Single substitutions in a nanobody against an Enterococcaceae topology modulation protein

An arginine in a loop, exposed beside a largely greasy helical surface, was the most distinctive residue of the site considered here. The site belonged to the topology modulation protein from Enterococcaceae, in a sequence that may represent one domain of it.

Target sequence: MNLQTSKRILIIGSPGSGKSTLAGILEKKLSLPVIHLDQINWKNNKETLSSQEFDEKLISILSSRVWIIDGNYNRTLELRIQAADTVIWLDFPRLLCVYRVLKRYILGKFRESSYGNPNRLEKEFISFIWHFNKTNKPNMLFLMKKYEKNCQFYQIKRPKEIKQLFV

The binder was a nanobody of 121 residues, numbered sequentially along the chain shown, not by an antibody scheme.

Starting nanobody: QVQLVESGGGSVQAGGSLRLSCAASGVIDDDGIMGWFRQAPGKQREFVAAIRAGRPFRYYADSVKGRFTITRDNAKNTMYLQMDSLKPEDTAVYYCNANLATSRFGPSKYWGQGTQVTVSS

The predicted pose of the binder on its target:
Amino acid sequence: MNLQTSKRILIIGSPGSGKSTLAGILEKKLSLPVIHLDQINWKNNKETLSSQEFDEKLISILSSRVWIIDGNYNRTLELRIQAADTVIWLDFPRLLCVYRVLKRYILGKFRESSYGNPNRLEKEFISFIWHFNKTNKPNMLFLMKKYEKNCQFYQIKRPKEIKQLFV
Amino acid sequence: QVQLVESGGGSVQAGGSLRLSCAASGVIDDDGIMGWFRQAPGKQREFVAAIRAGRPFRYYADSVKGRFTITRDNAKNTMYLQMDSLKPEDTAVYYCNANLATSRFGPSKYWGQGTQVTVSS
């Protein structure tokens, strides 16, 4: 794989696929800045940006000559693909993604200030991961075909294939 | 430094058309993104359409898809927004915007002064 000339890299994948980890590795190896979309979506600790505010901020970021963008945000996916020169899709098995999310939740956090029903929220999030391929993969395959002449696409189906990006 | 000047605004009846122009003074590099935003009275400014100078890139807000068309004339250094099938909801001040990839800390942002579009029922 030849990422040495890549300047605008988009990383896509289900929660639990390791997008942020890969973004950090590429930042170091390629000396490209990383933007995490979930971080820019927040005005403060309590509020997210409106769609209008998010779109304005995203267009400004996409105007930069170099970037690595980590995030899904399906509504803006086509916009981001059009601005990228390289797209890395972490298309890992859903069982692996669910396992990784559950492991991190169990090992990392009991600092819930939460009241109520974390199991319901967790079940909805796990269901999202479990059905990610049914809701997102067809659109991703369509966009890959639509933009194949403008952008390099890498579909990574197993975690061990990630090392091949650096050869 | 880039300066942006909008023109072409006005009043039309619903179903009509207008063409907005945004003339840029200064260099627009191939990676820059130019676009249109609009602000109706009492509302937040919202994205309308965007175009990149140096490669295929056109993106539209859902509210205007199929009705508005963004284009650019590189020789005149001018961007256009063709607005067809106008609705009263399109009434707003329309701003030209440019985001140029000239800074390592992010693009330089430029805004026009705005041009009024009024669509009567």
């Amino acid at each position: 794989m030849n990422l040495q000339t890549s300047k605008r890299i988009l990383i896509i994948g289900s929660p639990g696929s390791g997008k942020s980890t890969l973004a950090g590795i590429l930042e170091k190896k390629l000396s490209l800045p990383v933007i995490h979309l979930d971080q820019i979506n927040w005005k403060n600790n309590k509020e997210t940006l409106s769609s209008q505010e998010f779109d304005e901020k995203l267009i400004s970021i996409l105007s930069s000559r170099v970037w690595i963008i980590d995030g899904n945000y399906n509504r803006t996916l086509e916009l981001r693909i059009q601005a990228a020169d390289t797209v890395i899709w972490l298309d890992f098995p859903r069982l692996l993604c669910v396992y990784r999310v559950l492991k991190r939740y169990i090992l990392g956090k009991f600092r819930e200030s939460s009241y109520g029903n974390p199991n319901r929220l967790e079940k909805e999030f796990i269901s999202f991961i479990w059905h990610f391929n049914k809701t997102n993969k067809p659109n991703m395959l369509f966009l890959m075909k639509k933009y194949e002449k403008n952008c390099q696409f890498y579909q990574i189906k197993r975690p061990k294939e990630i090392k091949q990006l650096f050869v | 430094q880039v300066q942006l000047v909008e023109s072409g605004g006005g009043s039309v009846q619903a179903g009509g058309s207008l063409r907005l122009s945004c003339a840029a003074s200064g260099v627009i590099d191939d990676d820059g993104i130019m676009g249109w935003f609009r602000q109706a009275p009492g509302k937040q400014r919202e994205f309308v359409a965007a175009i990149r100078a140096g490669r295929p890139f056109r993106y539209y807000a859902d509210s205007v898809k199929g009705r508005f068309t963004i284009t650019r004339d590189n020789a005149k250094n001018t961007m256009y927004l063709q607005m067809d099938s106008l609705k009263p909801e399109d009434t707003a001040v329309y701003y030209c915007n440019a985001n140029l990839a000239t800074s390592r800390f992010g693009p330089s942002k430029y805004w026009g002064q705005g041009t009024q579009v009024t669509v009567s029922s």

The arginine was R65 of the target. Near it lay a helix offering E56, I59, S60, L62 and S63, and a second helix offering E78, L79, Q82 and A83. The surface therefore combined aliphatic patches with acidic residues, while R8 added a second positive charge. Nothing was measured in the laboratory: the structures were computed, and each effect was called from how a structure prediction model rated the interface. Each round tested one substitution against the best design so far, called the baseline.

1. The first round examined A101->P in CDR3, the longest of the binder's three variable loops. The starting design had no pose that could be trusted, so no contact could be assigned to A101. The predicted effect of the substitution on binding was strongly positive, and P101 was carried forward into the baseline. In the new model P101 rested against the target's R65. Proline is more rigid than alanine, so it may have helped hold the loop in a shape suited to binding, although without a reliable earlier pose this could not be checked.

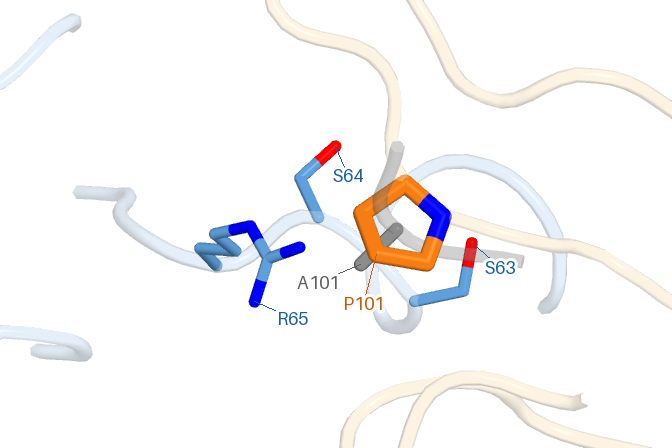
Close-up of A101->P, with the old side chain in gray, the new one in orange and target residues S63, S64 and R65 in blue. Only one of the repeated predictions is pictured each time, with dashes for its possible hydrogen bonds; the text follows the consensus of the predictions, so the two can differ.

2. The second round examined D29->Q in CDR1. In the baseline, D29 formed a salt bridge with the target's R65. The predicted call was that the substitution reduced binding, and D29 was kept. Q29 made only slight contact with R65, while the binder's D31 moved against the same arginine. The likely reason was charge: glutamine is polar but neutral, so it could not replace the salt bridge.

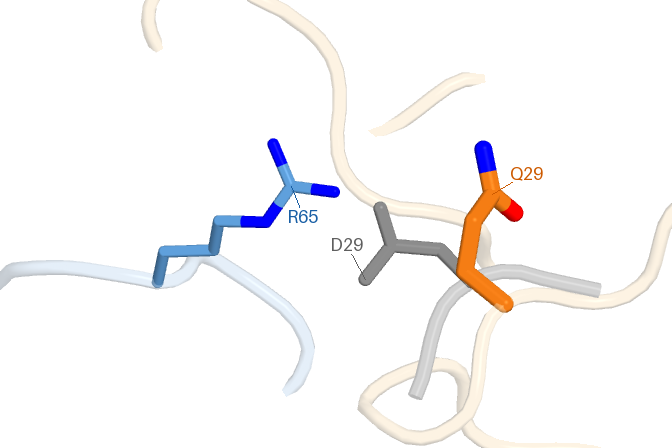
Close-up of D29->Q, with target residue R65.

3. The third round examined R55->L in CDR2. R55 hydrogen-bonded through its side chain to the backbone of the target's A83, but it also lay near R8, a residue of like charge. Compared with the baseline, the leucine variant was predicted to be worse, and R55 was kept. L55 had no steady contact with the target, and the binder's F57 lost its contact with A83. Q44 gained a hydrogen bond to E53 and E46 a contact with Q52, evidently without making up the difference. Leucine's side chain cannot hydrogen-bond, which probably mattered more than relief from the nearby positive charge.

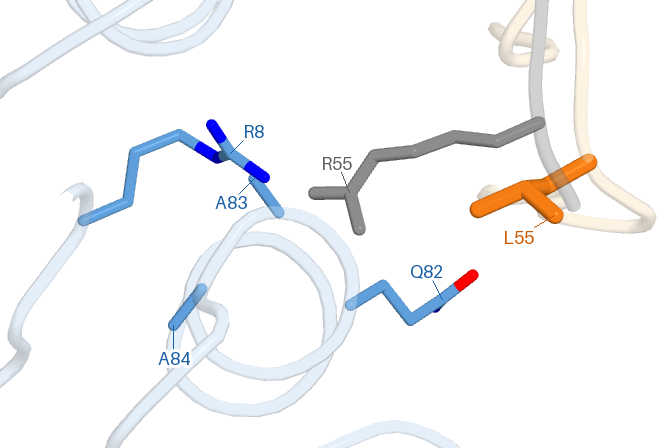
Close-up of R55->L, with target residues R8, Q82, A83 and A84.

4. The fourth round returned to the same position with R55->F. The residue being replaced had the same hydrogen bond to the A83 backbone and the same proximity to R8. The variant was annotated as probably a far worse binder, and the baseline was unchanged. F55 found no steady partner on the target, F57 lost contact with both L79 and A83, and the binder's R52 came close to R8. As with leucine, the hydrogen bond was lost, and the added aromatic surface apparently had nothing to rest against.

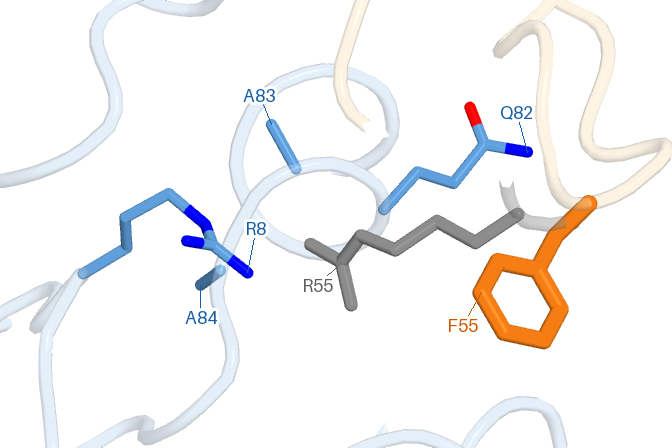
Close-up of R55->F, with target residues R8, Q82, A83 and A84.

5. The fifth round examined N99->P in CDR3, where N99 lay against the target's S60. Within the binder, this change was predicted to decrease affinity for the target greatly, so N99 remained. The model no longer gave a dependable pose, and no new contacts could be read. Proline restricts the backbone, and that may have disturbed the loop at this point.

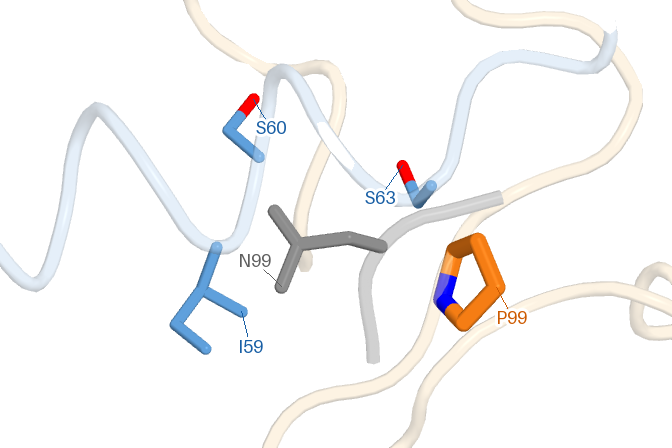
Close-up of N99->P, the variant laid onto the earlier design's pose, with target residues I59, S60 and S63.

6. The sixth round examined N99->Y, again replacing the asparagine in contact with S60. The predicted effect on binding was strongly negative, and N99 stayed in the baseline. Once more the pose could not be trusted. Tyrosine is much larger than asparagine, so crowding near S60 was a plausible cause. Taken with the proline result, this suggested a position that tolerated neither added bulk nor added rigidity.

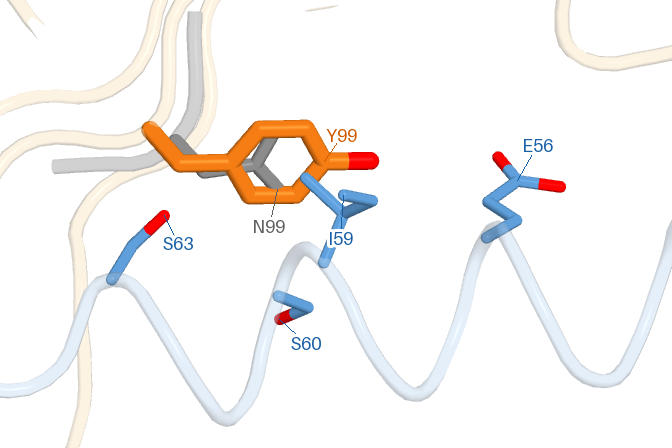
Close-up of N99->Y, with target residues E56, I59, S60 and S63.

7. The seventh round examined K109->R, near the end of CDR3. K109 made only marginal contact with the target's E56 and S60. The predicted call was a large reduction in binding, and K109 was retained. No reliable pose remained from which to read contacts. Because lysine and arginine carry the same charge, the contacts did not explain so large a loss.

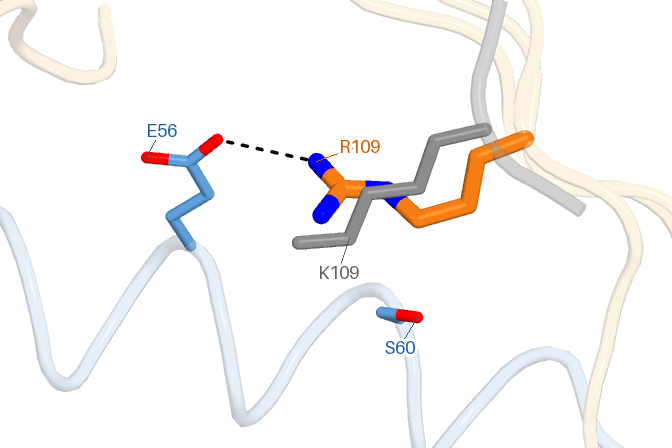
Close-up of K109->R, with target residues E56 and S60.

8. The eighth round examined Y59->D in CDR2. The ring of Y59 lay against the target's L79. Compared with the baseline, the aspartate variant was predicted to be far worse, and Y59 was kept. The pose became unreliable. Aspartate is small and charged, making it a poor substitute for an aromatic ring beside leucine.

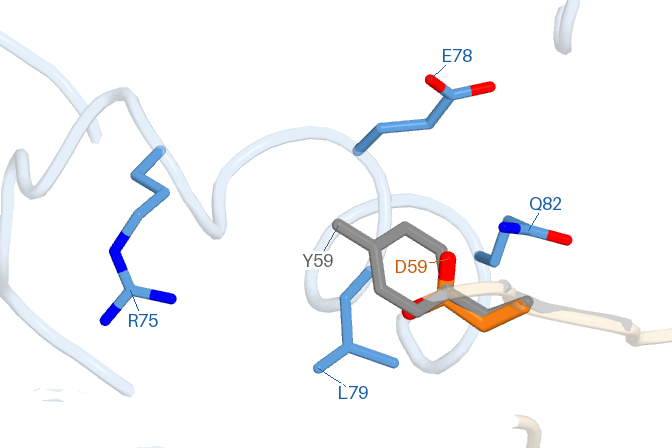
Close-up of Y59->D, the variant laid onto the earlier design's pose, with target residues R75, E78, L79 and Q82.

9. The ninth round examined Y59->I, replacing the same tyrosine and its contact with L79. The variant was annotated as probably a far worse binder, and the baseline did not change. Again no trustworthy pose resulted. Isoleucine is hydrophobic, so greasiness alone was apparently not enough; the size of the aromatic ring, its polar hydroxyl, or both may have been needed.

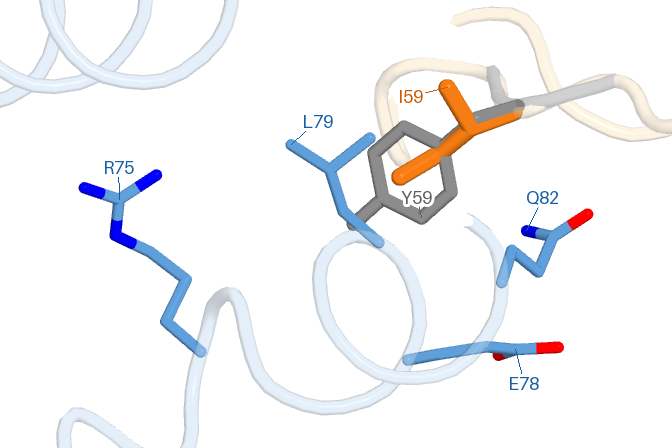
Close-up of Y59->I, the variant laid onto the earlier design's pose, with target residues R75, E78, L79 and Q82.

10. The tenth round examined P101->W, at the position altered in the first round. P101 was in contact with the target's R65. Within the binder, the change was predicted to lower affinity for the target greatly, and P101 was kept. The pose was no longer dependable. Tryptophan is far bulkier than proline and lacks its rigidity, and either difference could have disrupted the loop beside R65.

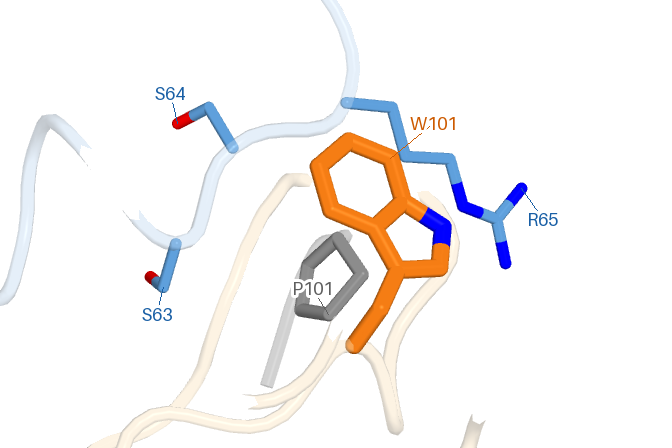
Close-up of P101->W, with target residues S63, S64 and R65.

11. The eleventh round examined P107->V in CDR3, where P107 touched the target's S60. The predicted effect on binding was strongly positive, and V107 joined P101 in the baseline. V107 now lay against S64. Elsewhere in the loop, R104 gained a side-chain hydrogen bond to the backbone of S31 and a contact with V66, which F105 also reached. Valine lacks proline's ring constraint, so the loop may have settled more closely onto the target; the benefit probably came from the whole loop rather than from the valine side chain alone.

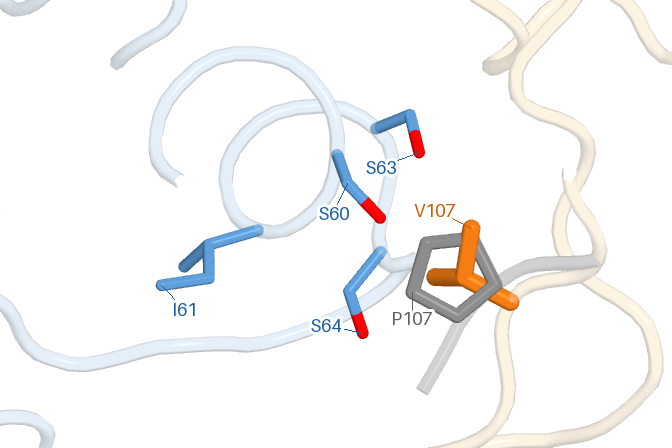
Close-up of P107->V, with target residues S60, I61, S63 and S64.

12. The twelfth round examined Y59->R in the new baseline, where Y59 lay against both E78 and L79 of the target. The predicted call was a large reduction in binding, and Y59 was retained. Here the contacts remained readable: R59 still touched E78 and L79 and even formed a salt bridge with E78. Q44 exchanged its contact with Q52 for a hydrogen bond to E53, and E46 came to rest on Q52. The new salt bridge evidently did not compensate for the missing aromatic ring, in keeping with the earlier aspartate and isoleucine results.

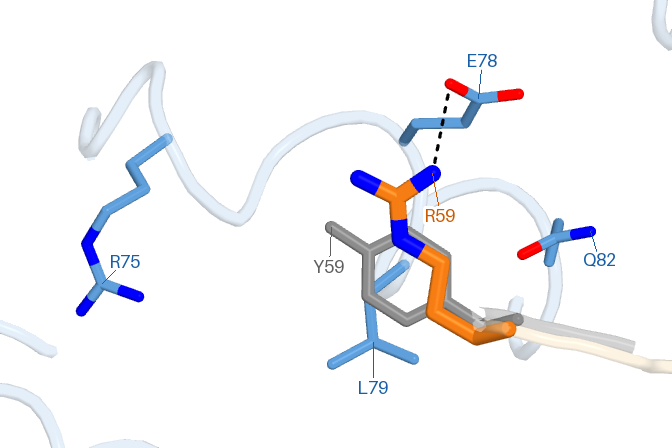
Close-up of Y59->R, with target residues R75, E78, L79 and Q82.

13. The thirteenth round examined F105->Y in CDR3. F105 lay against the target's P33 and V66. Compared with the baseline, the tyrosine variant was predicted to be equivalent, and F105 was kept. Y105 touched the same two residues. Both side chains are aromatic and similar in size, so the added hydroxyl probably brought neither a cost nor a benefit.

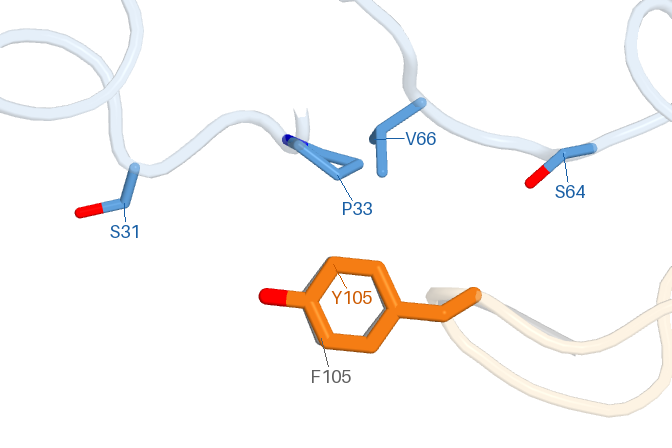
Close-up of F105->Y, with target residues S31, P33, S64 and V66.

14. The fourteenth round examined S103->G, also in CDR3, where S103 made only glancing contact with R65. The variant was annotated as probably a neutral change, and S103 remained. The backbone of G103 formed a hydrogen bond with R65, but this brought no predicted gain. The serine side chain had contributed little, which probably explained why its removal passed unnoticed.

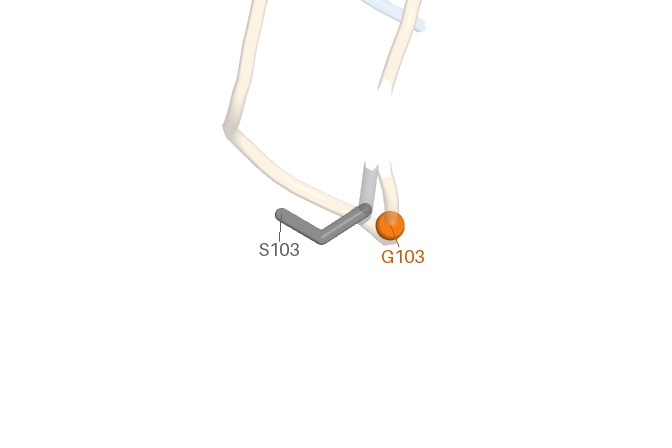
Close-up of S103->G, with no target residue close enough to be drawn.

15. The fifteenth round examined S103->T, starting from the same slight contact with R65. Within the binder, the change was predicted not to alter affinity for the target, and the baseline stood. T103 touched R65 no more firmly than serine had. One extra methyl group at a position with so little contact probably had little to act on.

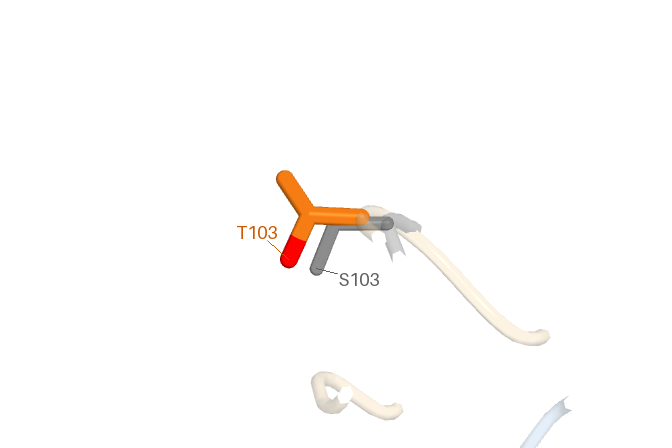
Close-up of S103->T, with no target residue close enough to be drawn.

16. The sixteenth round examined R55->V. In this baseline R55 was still near the like-charged R8, but its earlier hydrogen bond to A83 was no longer seen. The predicted effect on binding was neutral, and R55 was kept. V55 had no steady contact, while the binder's D31 gained a salt bridge with R8. With no hydrogen bond to forfeit, losing the arginine probably cost less than it had in the leucine and phenylalanine rounds.

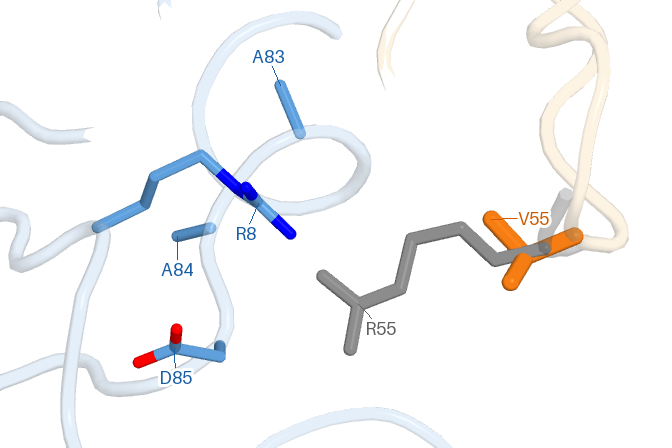
Close-up of R55->V, with target residues R8, A83, A84 and D85.

17. The seventeenth round examined F57->L in CDR2. F57 lay across L79, Q82 and A83 of the target. The predicted call was enhanced binding, a plain gain, and L57 entered the baseline alongside P101 and V107. L57 covered the same three residues. Around it, D31 formed a salt bridge with R8, and R52 exchanged a hydrogen bond to the backbone of L62 for one to the backbone of Q82, also touching A83. Leucine is smaller than phenylalanine yet still hydrophobic, so it may have preserved the greasy contact while leaving room for its neighbors to adjust.

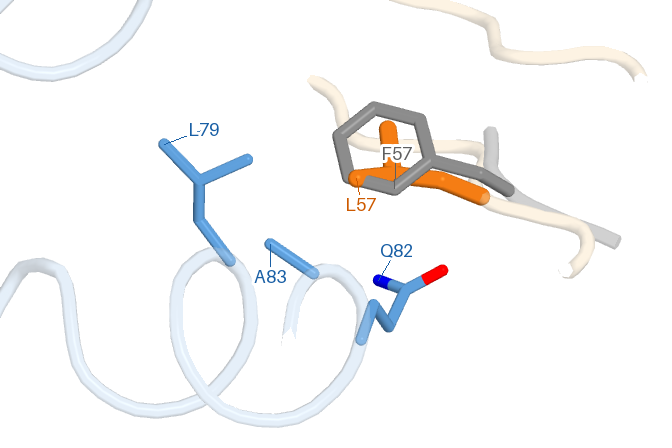
Close-up of F57->L, with target residues L79, Q82 and A83.

18. The eighteenth round tested K109->R again, now in the updated baseline, where K109 formed a salt bridge with the target's E56. Compared with that baseline, the arginine variant was predicted to be equivalent, and K109 was kept. R109 preserved the salt bridge and added contact with S60, while R52 lost its contact with A83 and R55 its contact with D85. The conserved positive charge probably accounted for the similar result. Why the same exchange had fared so badly in the seventh round remained unclear, though the surrounding design had changed in the meantime.

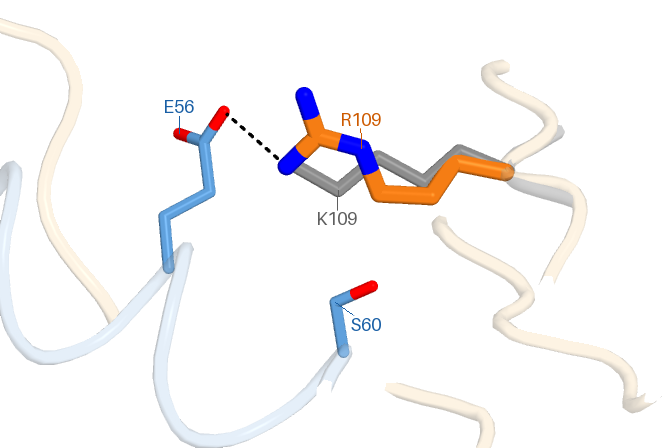
Close-up of K109->R, with target residues E56 and S60.

The best design overall was therefore the starting nanobody with A101->P, P107->V and F57->L. It was predicted to be far better than the start, with a confidently modelled interface.

Final nanobody: QVQLVESGGGSVQAGGSLRLSCAASGVIDDDGIMGWFRQAPGKQREFVAAIRAGRPLRYYADSVKGRFTITRDNAKNTMYLQMDSLKPEDTAVYYCNANLPTSRFGVSKYWGQGTQVTVSS

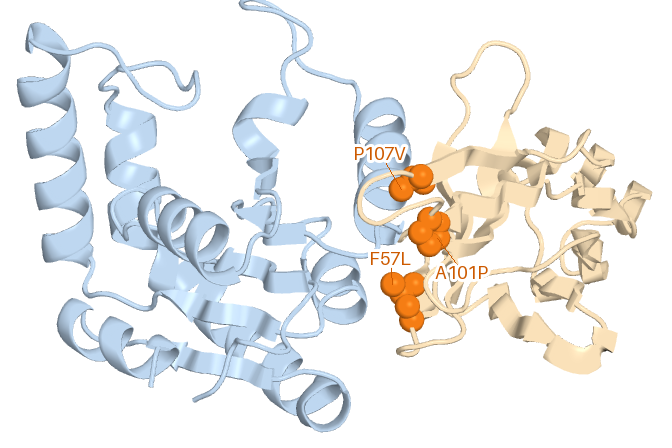
The whole final complex, with the target in pale blue, the binder in pale orange and the side chains that differ from the start shown as orange spheres.

Taken together, the predictions favored a binder that matched this target's charges and covered its aliphatic helix surface without crowding it. For R65, they favored a negative charge at position 29 and compact proline at 101, where tryptophan fared far worse. For the surface around L79, they favored tyrosine at 59: acidic, aliphatic and basic replacements all did far worse, even when a salt bridge with E78 formed. Beside it, leucine at 57 was preferred to phenylalanine over L79, Q82 and A83.

In CDR3, asparagine at 99 was best left alone, since both proline and tyrosine there were predicted to be very harmful. Valine at 107 was favored over proline, probably through its effect on the loop. An aromatic residue at 105 suited P33 and V66, with or without a hydroxyl, while position 103 accepted serine, glycine or threonine. A positive charge at 109 faced E56, but the exchange of lysine for arginine was harmless only in the later design. Position 55 also depended on context: leucine and phenylalanine were unfavorable early on, whereas valine was neutral later.

Other contacts in the final model were never tested by substitution. They included I33 against I59, L62 and S63, D31 paired with R8 and R65, and R45 paired with E56. They offered reasonable positions to preserve, but their importance remained an inference. The main things to avoid were bulk at 99 and 101, loss of the tyrosine at 59, and loss of the negative charge at 29.